# Nanobody variants against ribosomal protein L25

The target is the 50S ribosomal protein L25 of Buchnera aphidicola. The site is a surface of β-strands and adjoining loops, and the binder is a nanobody (VHH) of 118 residues.

Target sequence: METILNVNIRNLIGTNNINKLKNQNKCPAILYSIENKSVPIELDEKEIFKLKFMKNIYLKKIFIILNKKKYLVKIKEIQRHVFKNNILHIDFLFIKQIY

Starting binder sequence: EVQLVESGGGLVQPGGSLTLSCAASGFLFENAVMAWYRQAPGKKRELVAAIYFMDKKTYMDSVKGRFTISRDNAKNSVYLQMNSLRAEDTAVYYCARLGPRSFRPFSWGQGTLVTVSS

A model of the two together, with the target as the first chain:
Amino acid sequence: METILNVNIRNLIGTNNINKLKNQNKCPAILYSIENKSVPIELDEKEIFKLKFMKNIYLKKIFIILNKKKYLVKIKEIQRHVFKNNILHIDFLFIKQIY
Amino acid sequence: EVQLVESGGGLVQPGGSLTLSCAASGFLFENAVMAWYRQAPGKKRELVAAIYFMDKKTYMDSVKGRFTISRDNAKNSVYLQMNSLRAEDTAVYYCARLGPRSFRPFSWGQGTLVTVSS
């Protein structure tokens, strides 16, 4: 019943980092908190697929797993392609660490 | 005003170690996104390591396992521990502050030279 997304930290080293993600069918995202605290992350195709079937996506709190730690988060914003409706970028708001 | 001051560079033999320090002032340092870049002669400046919220860290592939980025919020300082140094690590190393959403540098230090030579 609860949605859990497995995510990885995104390595920003090198030119064309976004193009590399597209070639790997990965979606860039950010996990952030207030006071300018943030972590660049990425989701692979399987995790993006889970989001396409969520109802009331902006109203729900969900879990993410990053580096074997579980966090309660909320989707704050999804950036979509204007015509294709595919997800381009996701903003996750950090709520708390579960474990 | 924002200041980033690097120190700890020098001449070292291959296989040696150095610790770089970056003292920061002029901004709310705690958990700010910070990074080390380096620039070898004739090459573009490149990201070496970054430290993020919750002390999440990333490294360029060639330094993984050899370099460790860390921070001390009480001292407003970022460190780069460099072990098993190689000739190709020779460069000027720069401390940088990255934007929390863009992850692009917007403040730089003056740089500290690391030379790895036998």
């Amino acid at each position: 019943m609860e949605t859990i997304l497995n995510v990885n930290i995104r390595n920003l080293i090198g030119t064309n980092n976004i193009n590399k993600l597209k070639n790997q069918n990965k979606c860039p995202a950010i996990l952030y908190s207030i006071e300018n605290k943030s972590v660049p992350i990425e989701l692979d195709e399987k995790e993006i697929f889970k989001l396409k079937f969520m109802k009331n996506i902006y109203l729900k709190k969900i879990f993410i797993i990053l580096n074997k730690k579980k966090y309660l988060v909320k989707i704050k914003e999804i950036q979509r392609h204007v015509f294709k409706n595919n997800i381009l970028h996701i903003d996750f708001l950090f709520i708390k660490q579960i474990y | 005003e924002v200041q980033l001051v690097e120190s700890g560079g020098g001449l070292v033999q291959p296989g040696g170690s150095l610790t770089l320090s970056c003292a920061a002032s002029g901004f709310l340092f705690e958990n700010a996104v910070m990074a080390w870049y380096r620039q070898a002669p004739g090459k573009k400046r490149e990201l070496v390591a970054a430290i993020y919220f919750m002390d999440k860290k990333t490294y360029m592939d060639s330094v993984k396992g050899r370099f460790t980025i860390s921070r001390d919020n009480a001292k407003n300082s970022v460190y780069l521990q460099m072990n098993s140094l190689r000739a190709e690590d020779t460069a000027v190393y720069y401390c940088a502050r990255l934007g929390p959403r863009s992850f692009r540098p917007f403040s730089w230090g003056q740089g500290t030279l690391v030379t790895v030579s036998s």

The target's strands present nonpolar side chains such as I9, I30, V39, P40, L66 and F94 among the more polar K37, S38, Y71 and D91, while a loop supplies N11, L12 and I13. Numbering is sequential along each chain and follows no antibody scheme. All structures and outcomes here are computed predictions, with nothing measured at the bench. Each round makes one change to the working design, the best binder so far.

## Round 1: F103W

Relative to the starting design, F103W probably binds far worse. In the binder's CDR3, F103 rests against target L12, I30, S38, V39 and P40. With tryptophan, the binder cannot be placed reliably, which suggests that the larger indole does not fit this space. F103 stays.

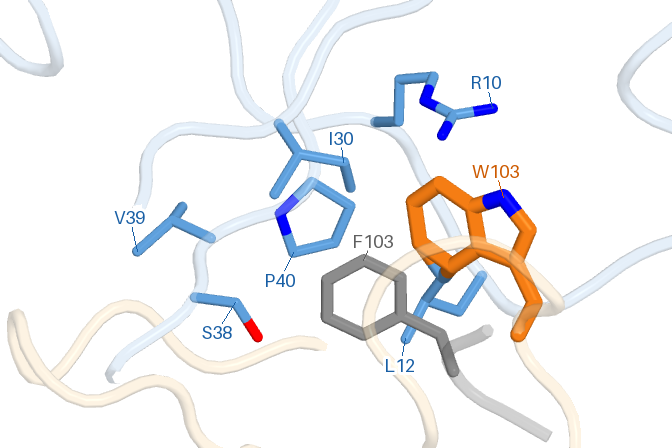
F103W, with the old side chain in gray, the new one in orange, and target R10, L12, I30, S38, V39 and P40 in blue. Dashes in these pictures mark polar contacts in a single prediction; the text counts only contacts that most of the models share.

## Round 2: F53Y

For F53Y, the predicted outcome is a loss of affinity. F53 in CDR2 contacts target S33, K37, S38 and F94, and its backbone hydrogen-bonds to that of S38. The tyrosine variant has no dependable bound arrangement. Its added hydroxyl may lack room or a polar partner, and phenylalanine is retained.

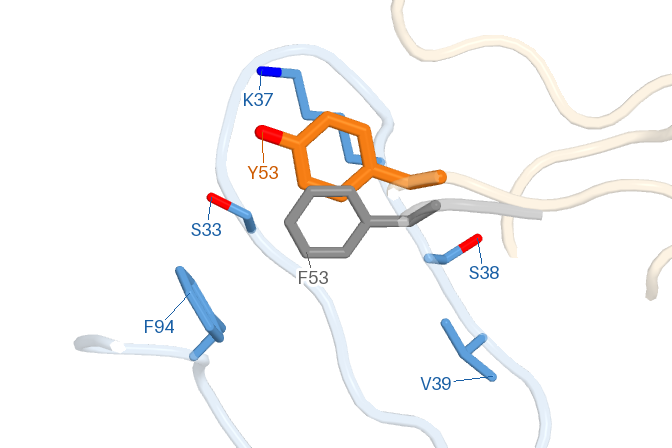
F53Y, with the variant laid onto the earlier design's pose, beside target S33, K37, S38, V39 and F94.

## Round 3: M54L

M54L in the binder is expected to raise affinity greatly. Both side chains at this CDR2 position lie against target Y71 and F94, so the contacts alone do not explain the gain. Leucine may match these aromatic rings better in shape while giving up less flexibility on binding. M54L enters the working design.

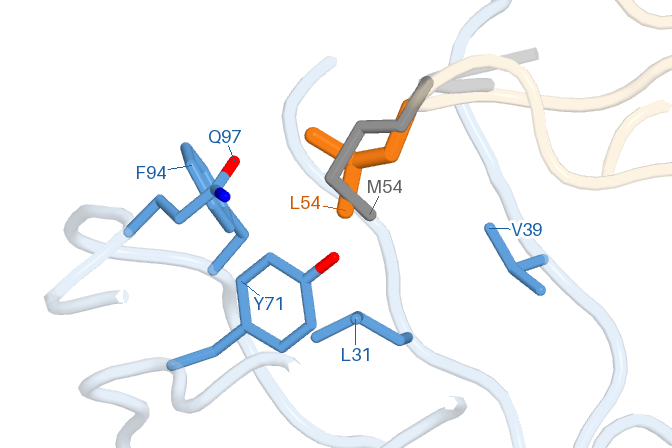
M54L among target L31, V39, Y71, F94 and Q97.

## Round 4: P100S

Predicted binding deteriorates sharply after P100S. Proline and serine at this CDR3 position both touch target N36 and make a hydrogen bond from their backbone to target S38. The unchanged contacts offer no explanation, but proline's ring restricts the backbone and may hold the loop in a shape suited to binding. P100 stays.

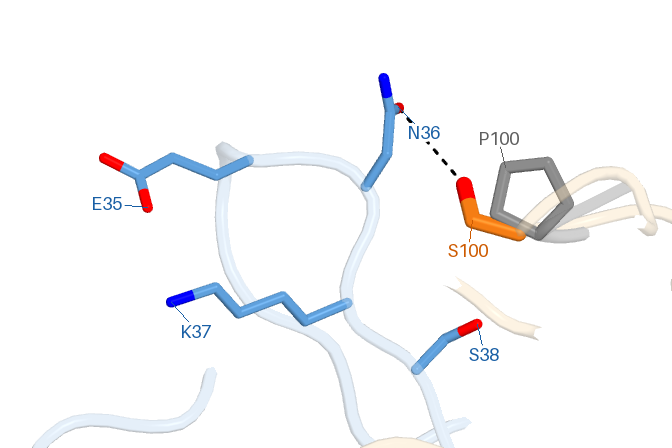
P100S next to target E35, N36, K37 and S38.

## Round 5: Y59S

Relative to the working design, Y59S probably binds about the same. The backbone of Y59 in CDR2 hydrogen-bonds to target N11, whereas serine only grazes target I13. Neither the ring nor that bond appears to contribute much, and the change is not kept.

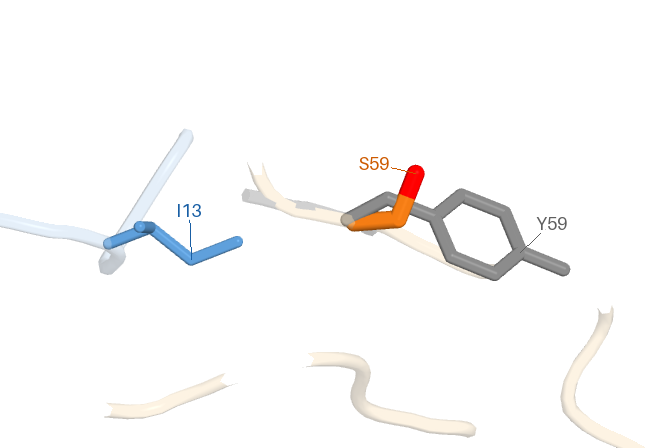
Y59S near target I13.

## Round 6: L28T

For L28T, the prediction is a gain of affinity. Neither residue at this CDR1 position makes lasting contact with the target, so the interface gives no direct reason. A smaller, polar side chain may suit the loop's conformation or solvent exposure better than leucine. L28T is carried forward alongside M54L.

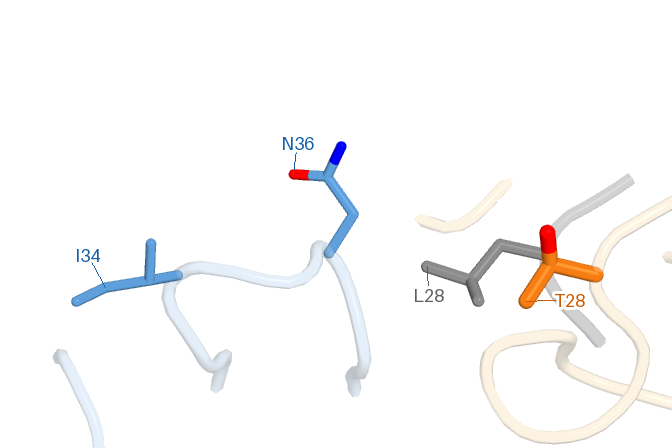
L28T, shown with target I34 and N36.

## Round 7: Y52W

Y52W is expected to lower affinity substantially. Y52 in CDR2 sits against target I9, V39 and P40; tryptophan keeps V39 and P40 but trades I9 for L12. Elsewhere, binder F53 gains target Y32, while binder F103 loses target S38 and V39. The bulkier ring seems to sit differently and disturb neighbouring packing, and the change is dropped.

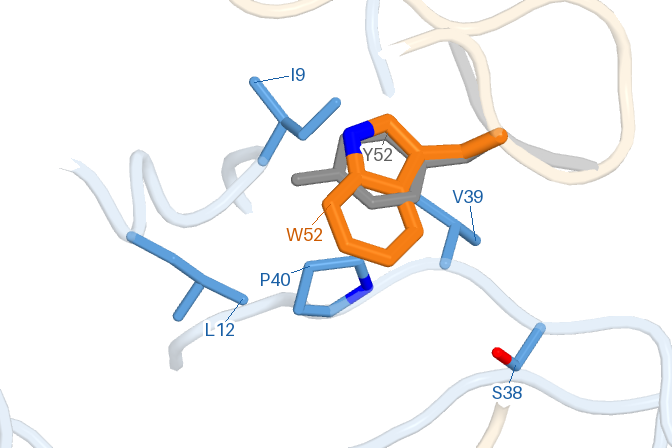
Y52W beside target I9, L12, S38, V39 and P40.

## Round 8: Y52M

Modelled binding becomes much weaker after Y52M. Methionine still meets target V39 and P40 but misses I9. Binder K56 picks up that residue, yet binder T58 loses target I9 and N11, and binder Y59 loses its backbone hydrogen bond to N11. A flexible chain apparently cannot support this stretch of CDR2 as the tyrosine ring does. Y52 stays.

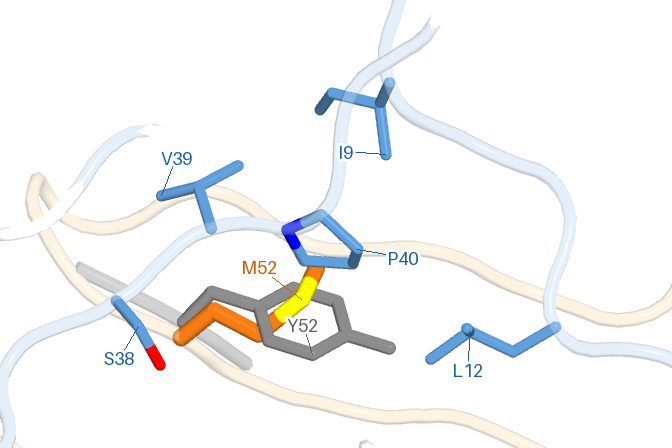
Y52M with target I9, L12, S38, V39 and P40.

## Round 9: N31L

Compared with the working design, N31L probably binds far worse. N31 in CDR1 lies against target K37, and the leucine variant yields no trustworthy complex. Leucine resembles asparagine in size, but its side chain cannot form hydrogen bonds, so it may be a poor match for this charged part of the target. N31 is retained.

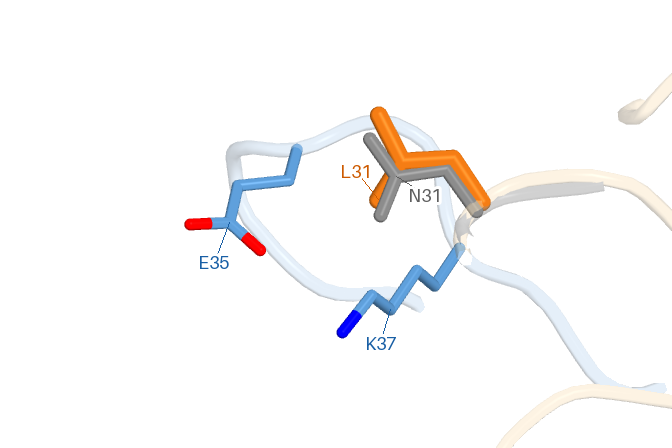
N31L near target E35 and K37.

## Round 10: K56L

The predicted outcome of K56L is a gain of affinity. K56 in CDR2 contacts target V39, L66 and N67 and hydrogen-bonds to target Y71. Leucine gives up the bond and keeps the other contacts. Meanwhile, binder F53 gains target L31 and V39, and binder N31 forms a hydrogen bond to the backbone of target E35. A nonpolar side chain plausibly suits V39 and L66 better than a charged one and lets the binder settle more closely. K56L joins the working design.

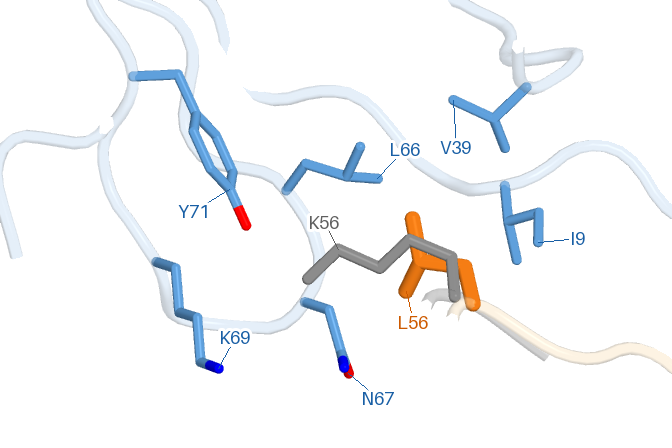
K56L among target I9, V39, L66, N67, K69 and Y71.

## Round 11: V33I

V33I is expected to leave affinity essentially intact. Valine and isoleucine at this CDR1 position both just brush target S38. The extra carbon seems to be accommodated without finding a useful contact, so V33 stays.

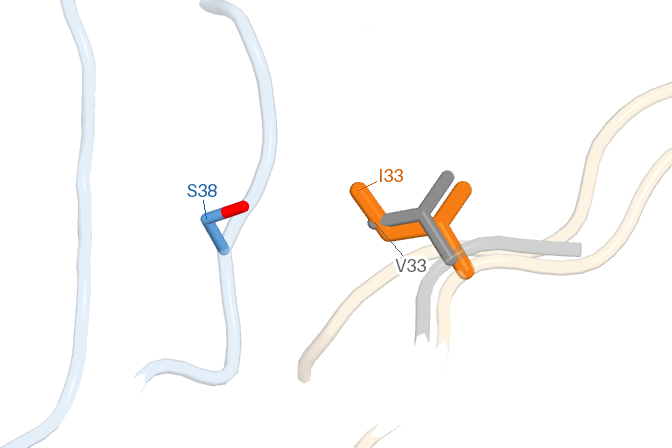
V33I next to target S38.

## Round 12: Y52F

Predicted binding remains comparable after Y52F. Phenylalanine preserves the contacts with target I9, V39 and P40 and adds L12, so the tyrosine hydroxyl looks dispensable. Since tryptophan and methionine both lose I9, the likely requirement is a six-membered aromatic ring that spans I9, V39 and P40. The working design keeps tyrosine.

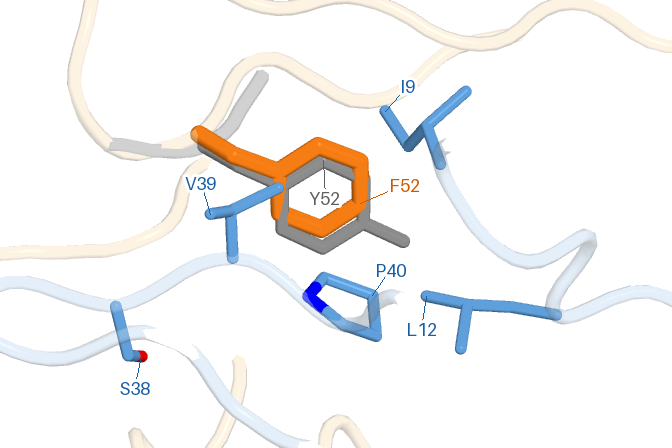
Y52F alongside target I9, L12, S38, V39 and P40.

## Round 13: T28S

Relative to the working design, T28S probably binds about as well. Neither side chain has a stable partner on the target. The hydrogen bond from binder N31 to the backbone of target E35 disappears at no evident cost. The result fits a preference for a small polar residue here, and T28 stays.

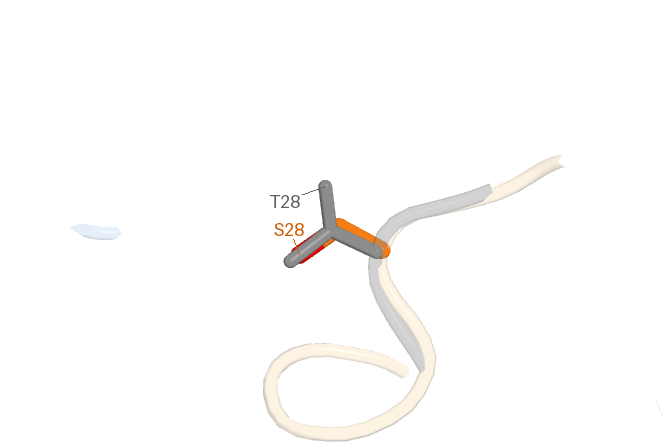
T28S in the binder, with no target residue close enough to be drawn.

## Round 14: T58M

For T58M, the prediction is no appreciable change in affinity. T58 in CDR2 contacts target I9 and N11, and methionine keeps both while extending to I13. The added contact may be offset by the cost of ordering a longer side chain. The change is not adopted.

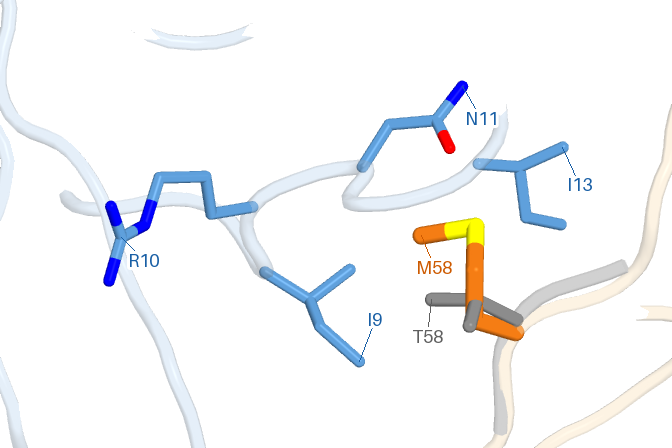
T58M beside target I9, R10, N11 and I13.

## Round 15: R101K

R101K is expected to preserve affinity. In the working design, R101 in CDR3 leans on target Y32 and forms a salt bridge with target D91. Lysine contacts target I30 instead, and binder P100 loses target N36. The salt bridge may be worth little overall, as is common where water competes for the charges. R101 stays.

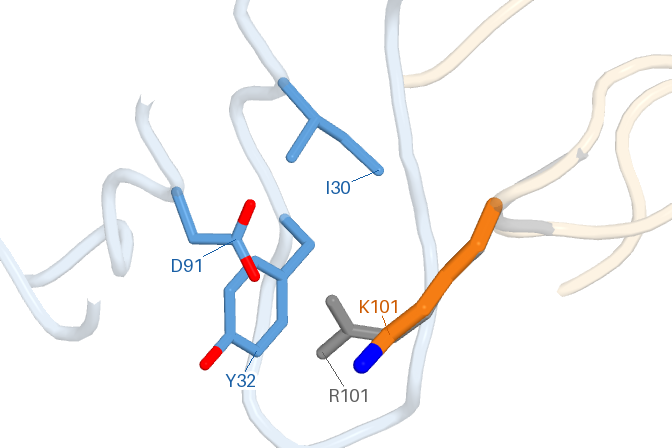
R101K with target I30, Y32 and D91.

## Round 16: R101L

Computed binding stays about level after R101L. Leucine gives up target Y32 and D91 and only skims I30, and binder P100 again loses target N36. With even the positive charge removable, this position seems to carry little of the interface. The change offers no advantage and is not kept.

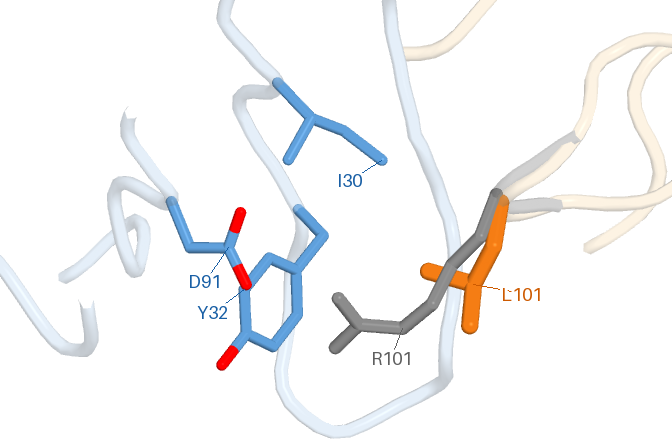
R101L near target I30, Y32 and D91.

## Round 17: K57T

Against the working design, K57T probably binds much the same. Both lysine and threonine at this CDR2 position make only marginal contact with target I9, which may be why length and charge matter so little. K57 remains.

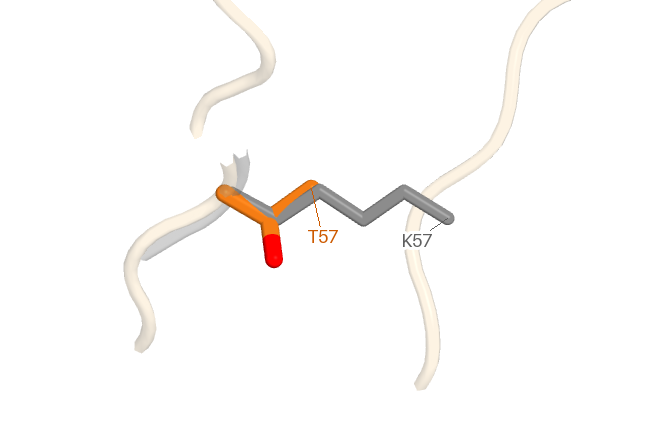
K57T in the binder, with no target residue near enough to be shown.

## Round 18: L54I

For L54I, the predicted outcome is a large loss of affinity. Binder L54 nestles against target Y71 and F94, whereas the isoleucine variant cannot be positioned with confidence. The two residues are isomers, but isoleucine branches nearer the backbone. Together with leucine's advantage over methionine, this suggests that shape matters beyond hydrophobicity. L54 stays.

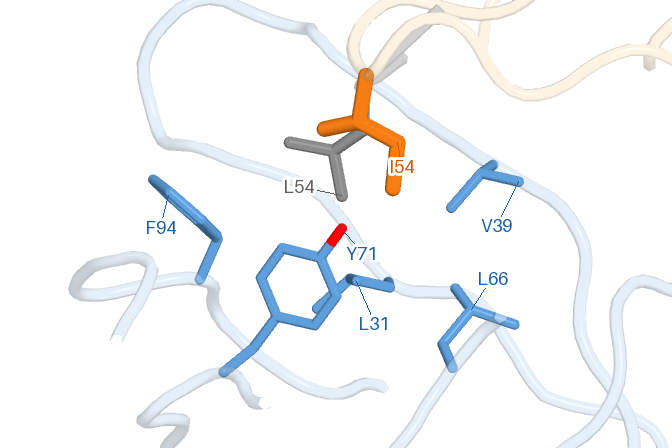
L54I among target L31, V39, L66, Y71 and F94.

## The final design: L28T, M54L and K56L

The best design in the series carries L28T, M54L and K56L. It is predicted to bind far better than the start, and its interface is modelled with confidence.

Final binder sequence: EVQLVESGGGLVQPGGSLTLSCAASGFTFENAVMAWYRQAPGKKRELVAAIYFLDLKTYMDSVKGRFTISRDNAKNSVYLQMNSLRAEDTAVYYCARLGPRSFRPFSWGQGTLVTVSS

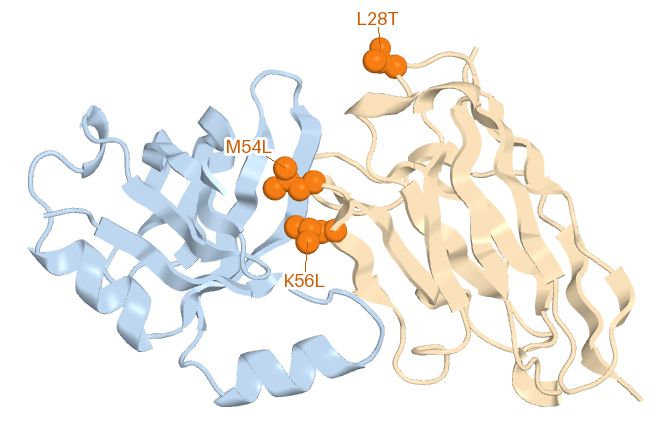
The whole final complex, with the target in pale blue, the binder in pale orange, and the side chains that differ from the start as orange spheres.

## What this target wants from a binder

The predictions favor closely fitted nonpolar side chains from CDR2 and CDR3 laid across the target's strands. Binder position 52 takes tyrosine or phenylalanine over target I9, V39 and P40. Binder F53 and F103 both meet target S38 and V39, and the backbones of binder F53 and P100 hydrogen-bond to S38. Leucine is preferred at binder position 54, against target Y71 and F94, and at 56, against target V39 and L66.

Around that core, the predictions favor a binder with proline at 100, asparagine at 31 and a small polar residue at 28. Binder positions 33, 57, 58, 59 and 101 tolerate the substitutions tried without benefiting from them.

The binder changes to avoid, judging by predicted affinity, are tryptophan at 52 or 103, methionine at 52, tyrosine at 53, isoleucine or methionine at 54, leucine at 31 and serine at 100. Added bulk or hydrophobicity alone is not expected to help, since the side chain apparently has to match the shape and polarity of the surface it faces.